Interviewer: What is the target, and where does the binder sit?

Designer: It is a bacterial DUF433 domain-containing protein. The binder, a 91-residue miniprotein, lies along helices rich in tyrosine and arginine and reaches neighboring loops. All structures and outcomes here are computed predictions, untested by experiment.

Interviewer: The target sequence is: MQVADYFNFLAADDIRIKGTRIGIESVLYEYIHRSQTPEAIAERFHTVTLEQVYATILYYLQNREKVGTYLEDYLEYCRKAREEYEKNPPPGVIRLRKILAERRKVSDNPHTDIPKSSSTSTTSSPSKNEQE

The starting binder is: MSEDLKEIMELLASAAKKAKTAKSRAGAKALKAIIAEEVKELEGEEKEQAEALLENVDIDFYADLLIEAVESGKSVEELLAEVDKAKKASQ

Is binding predicted to be impaired by Ala30Tyr with Ile34Trp?

Designer: Yes, impaired. Both original residues rest against the target's Arg82 and Tyr85, and Ala30 also meets target Ala81. The variant cannot be placed reliably. Two large rings may crowd this patch, but neither can be blamed individually.

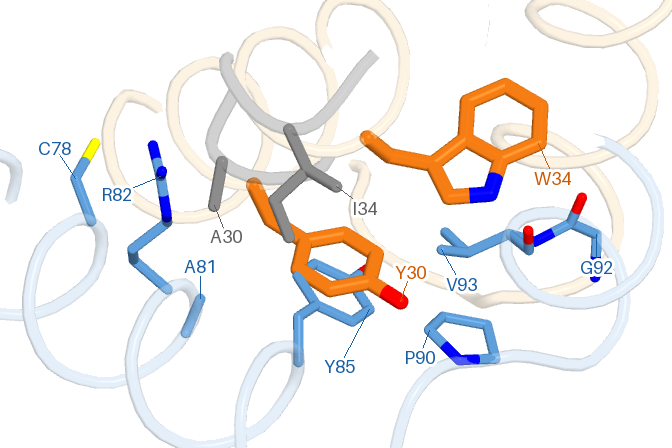
Ala30Tyr and Ile34Trp overlaid on the earlier pose near target Ala81, Arg82 and Tyr85, with old side chains gray, new ones orange and target residues blue. Here and below, any dashes link polar atoms that lie close in one sampled model; the text follows the consensus of the predictions, so the two can differ.

Interviewer: Is Phe61Glu expected to increase the binder's affinity for the target?

Designer: Yes, a large increase is expected. In a binder loop, Phe61 touches target Ile22. Glutamate keeps that contact, reaches target Phe45, and hydrogen-bonds to the backbone of target His46 and Thr47 and to the Thr47 side chain. This target loop probably offers hydrogen-bond donors that a carboxylate can satisfy and a phenyl ring cannot. This becomes the best design so far, the basis for comparison.

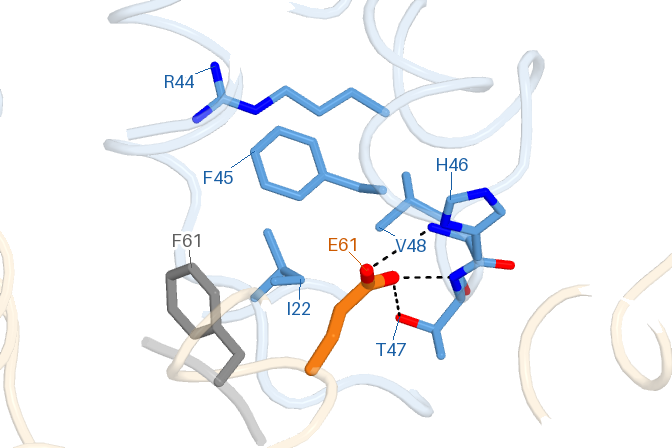
Phe61Glu near target Ile22, Phe45, His46 and Thr47, with the old binder overlaid on the new pose.

Interviewer: Does Asp4Val with Glu37Asn disrupt the modelled association?

Designer: No, it is essentially unaffected, so neither is kept. In the first helix, Val4 trades a salt bridge to target Arg103 and contact with Leu100 for the target's Leu96 and Ile99. Nonpolar contact may offset the lost charge pair. Binder position 37 loses only a glancing touch on target Arg82.

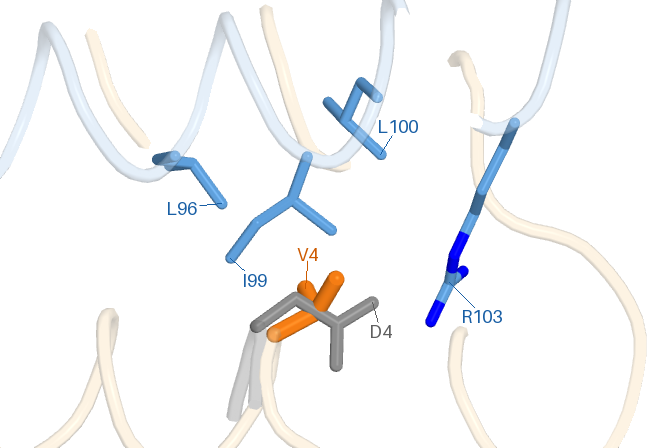
Asp4Val beside target Leu96, Ile99, Leu100 and Arg103.

Interviewer: Is predicted binding impaired by Glu7Ile?

Designer: Yes, severely. Glu7, in the first helix, lies against target Arg95 and Leu96 and forms a salt bridge with the arginine. Isoleucine meets target Ile99 instead, and the binder sits differently. The charge pair may help hold this helix in place.

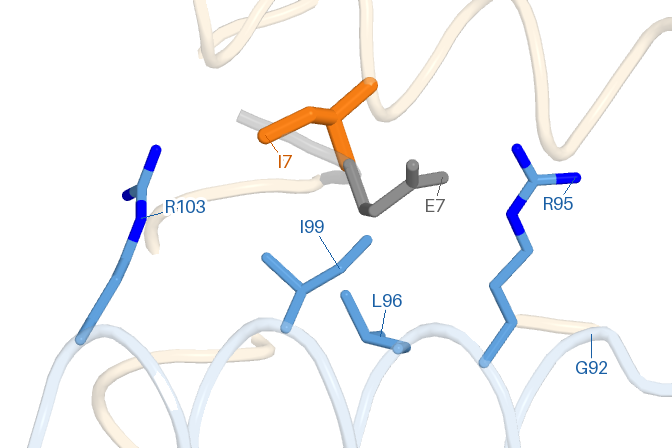
Glu7Ile with target Arg95, Leu96 and Ile99.

Interviewer: Are Ala22Lys and Ala33Glu expected to increase affinity?

Designer: Yes, an increase is expected. In the second helix, Ala22 makes a backbone hydrogen bond with target Asp13. Lysine stretches across the target's Asp13, Glu25, Tyr70, Tyr74 and Tyr77, bonding to the Tyr70 backbone. A long, positive side chain plausibly suits this aromatic, acidic patch. Binder position 33 only grazes target Arg82 either way, but binder Glu37 gains a salt bridge there, so the credit cannot be assigned. Both mutations join Glu61 in the best design so far.

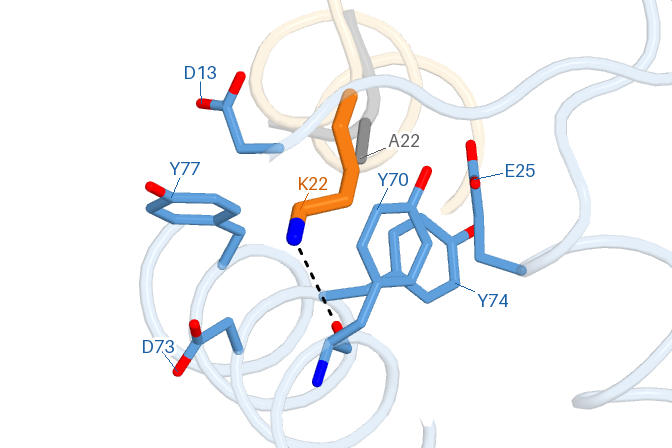
Ala22Lys among target Asp13, Glu25, Tyr70, Tyr74 and Tyr77.

Interviewer: Does Glu3Leu with Glu7Tyr disrupt association?

Designer: Yes, weaker association is predicted. Binder position 3 touches target Ile99 either way. Tyr7 stays against the target's Gly92, Arg95 and Leu96 and bonds to the Gly92 backbone, but loses the salt bridge. That again suggests the charge matters, though Leu3 may contribute.

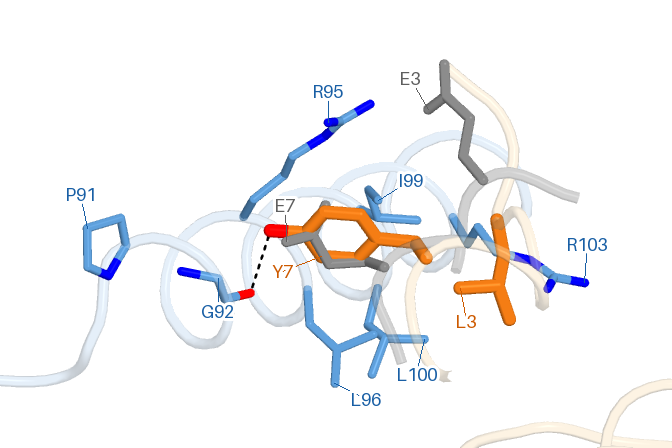
Glu3Leu and Glu7Tyr near target Gly92, Arg95, Leu96 and Ile99.

Interviewer: Is binding impaired by Ala26Ile with Lys87Ser?

Designer: Yes, greatly, in the prediction. Ile26, in the second helix, meets the same target residues as alanine: Tyr74, Tyr77 and Cys78. Nearby, binder Lys22 rearranges its contacts, perhaps because of the added bulk. In the fifth helix, Ser87 retains little of lysine's contact with target His46. This pair alone cannot separate the effects.

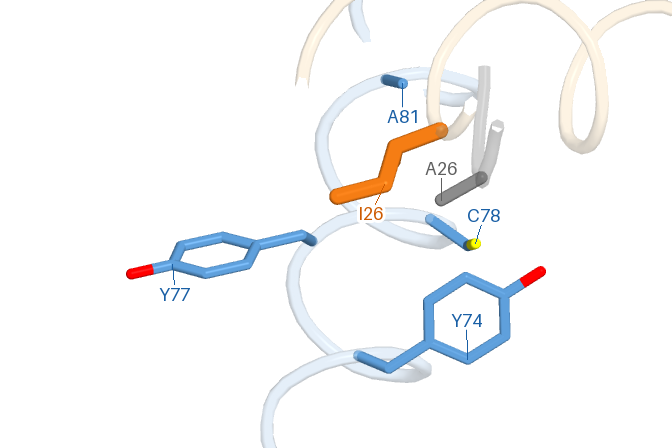
Ala26Ile against target Tyr74, Tyr77 and Cys78.

Interviewer: Is Ala26Ser expected to increase affinity?

Designer: No; a decrease is expected. Serine touches the same target residues, so the contacts don't explain it. Burying a hydroxyl without a partner may be the cost.

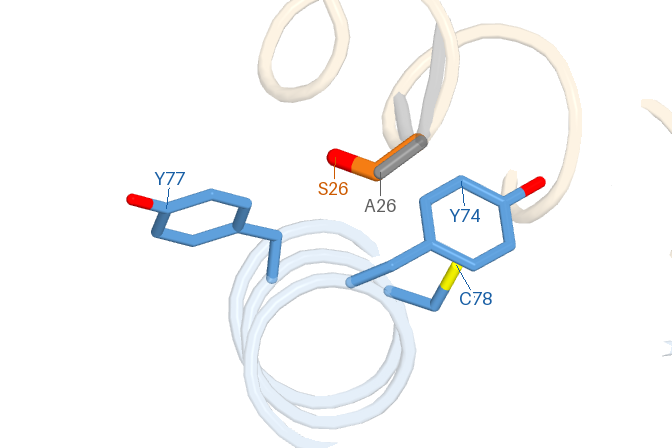
Ala26Ser beside target Tyr74, Tyr77 and Cys78.

Interviewer: Does Lys22Tyr with Lys87Ala disrupt the modelled association?

Designer: Yes, it weakens. Tyr22 stays among the target's tyrosines and adds its Asp73, but loses target Glu25 and the bond to the Tyr70 backbone. Ala87 still touches target His46, while binder Gly27 loses its backbone bond to target Tyr85. Losing the amino group at 22 may matter, but either mutation could be responsible.

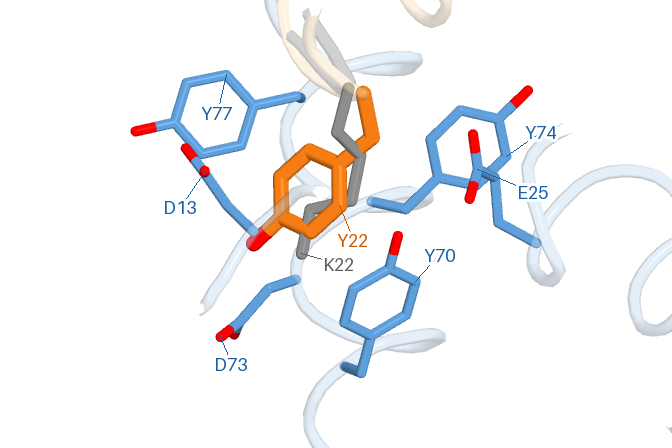
Lys22Tyr near target Glu25, Tyr70, Asp73, Tyr74 and Tyr77.

Interviewer: Is predicted binding impaired by Ala26Ile alone?

Designer: Yes, sharply, with no change at binder position 87 needed. Isoleucine keeps alanine's neighbors, but binder Lys22 loses its snug fit against target Tyr70 and Tyr77 and takes up different polar contacts. Taken with serine, this suggests position 26 needs to be both small and nonpolar.

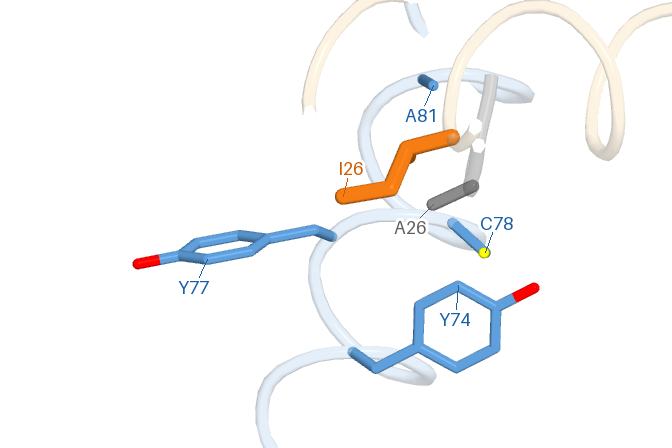
Ala26Ile with target Tyr74, Tyr77, Cys78 and Ala81.

Interviewer: Is Thr21Asn expected to increase affinity?

Designer: No; no real change is expected. Either residue in this binder loop only brushes target Asp14 and Arg16, so there is probably little to gain or lose. Threonine stays.

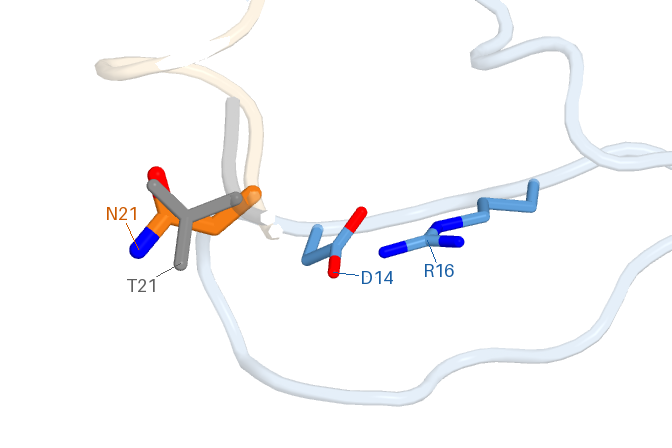
Thr21Asn near target Asp14 and Arg16.

Interviewer: Does Asp4Leu with Glu55Gln disrupt association?

Designer: No, computed association is about the same, and neither is carried forward. Leu4 exchanges the salt bridge with target Arg103 for the target's nonpolar Leu96, Ile99 and Leu100, apparently an even trade, as with valine. Binder position 55 makes no lasting target contact in either form.

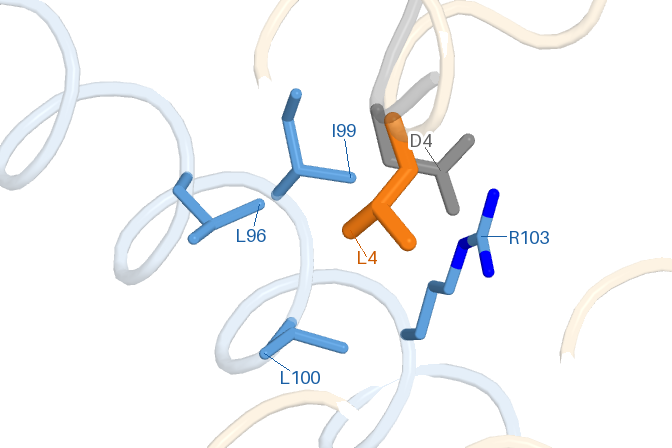
Asp4Leu beside target Leu96, Ile99, Leu100 and Arg103.

Interviewer: Is binding impaired by Leu11Glu with Lys22Ile?

Designer: Yes, impairment is predicted. Leu11, in the first helix, covers target Gly92 and Val93; glutamate shifts to Pro90 and Gly92, bonding to the glycine backbone. Ile22 keeps lysine's neighbors but cannot bond to the backbone of target Tyr70. A charge on a nonpolar patch, the missing bond, or both could explain it.

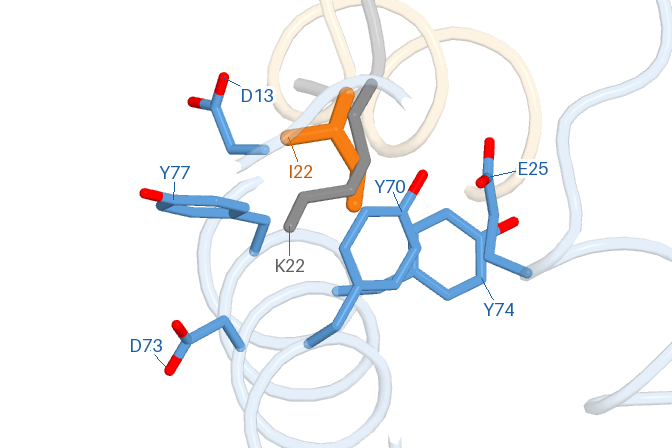
Lys22Ile among target Asp13, Glu25, Tyr70, Tyr74 and Tyr77.

Interviewer: Is Arg25Lys expected to increase affinity?

Designer: No; little change is expected. In the second helix, Arg25 forms salt bridges with target Asp14 and Glu25. Lysine gives these up for a hydrogen bond to the backbone of target Arg21, which may compensate. Both sit near the like charge of target Arg16. Arginine stays.

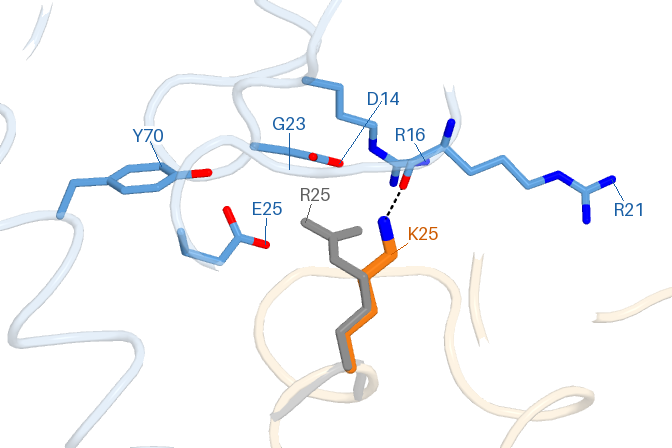
Arg25Lys with target Asp14, Arg16, Arg21 and Glu25.

Interviewer: Does Arg25Lys with Glu41Ile disrupt association?

Designer: Yes, modelled association weakens. Lys25 behaves as before. Ile41, in the same helix, touches target Leu100 and Arg104 but loses glutamate's salt bridge to that arginine. The bridge from binder Glu37 to target Arg82 also goes. Since Arg25Lys alone is neutral, Glu41Ile is the likelier cause.

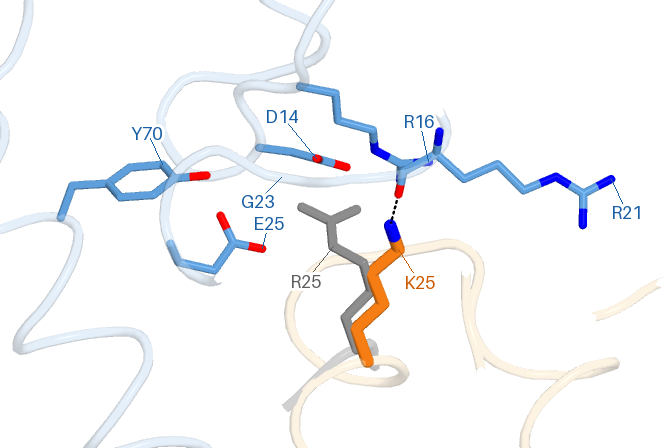
Arg25Lys near target Asp14, Arg16, Arg21 and Glu25.

Interviewer: Is predicted binding impaired by Glu46Leu?

Designer: No, it's preserved, though the mutation isn't kept. In the third helix, Glu46 pairs with target Arg103, whereas leucine just skims target Ile99. This bridge seems dispensable, perhaps because binder Asp4 also pairs with that arginine.

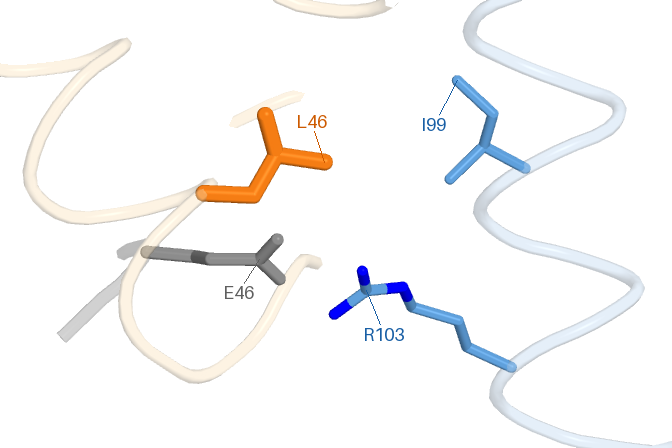
Glu46Leu near target Ile99 and Arg103.

Interviewer: Which design is best overall?

Designer: The one carrying Phe61Glu, Ala22Lys and Ala33Glu. It is predicted to bind far better than the start, with a confidently modelled interface.

Its sequence is: MSEDLKEIMELLASAAKKAKTKKSRAGAKALKEIIAEEVKELEGEEKEQAEALLENVDIDEYADLLIEAVESGKSVEELLAEVDKAKKASQ

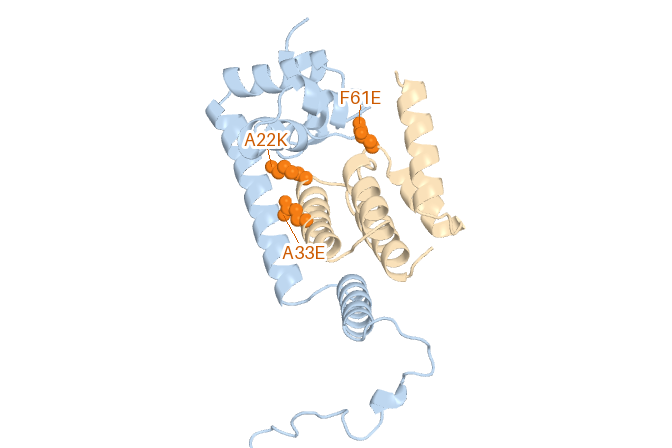
The final complex, with the target pale blue, the binder pale orange, and binder Lys22, Glu33 and Glu61 as orange spheres.

Interviewer: What does this target want from a binder?

Designer: The predictions most clearly favor glutamate at binder position 61, hydrogen-bonding to the target loop at His46 and Thr47. Against the target's tyrosines, they favor alanine at 26 and, judging from paired mutations, lysine at 22. They also favor glutamate at 7 and probably 41, facing target Arg95 and Arg104. Binder positions 4, 21, 25 and 46 tolerate the substitutions tried, so not every salt bridge counts equally.

They argue against bulk or polarity at 26, removing the charge at 7, and large aromatics at 30 and 34 together.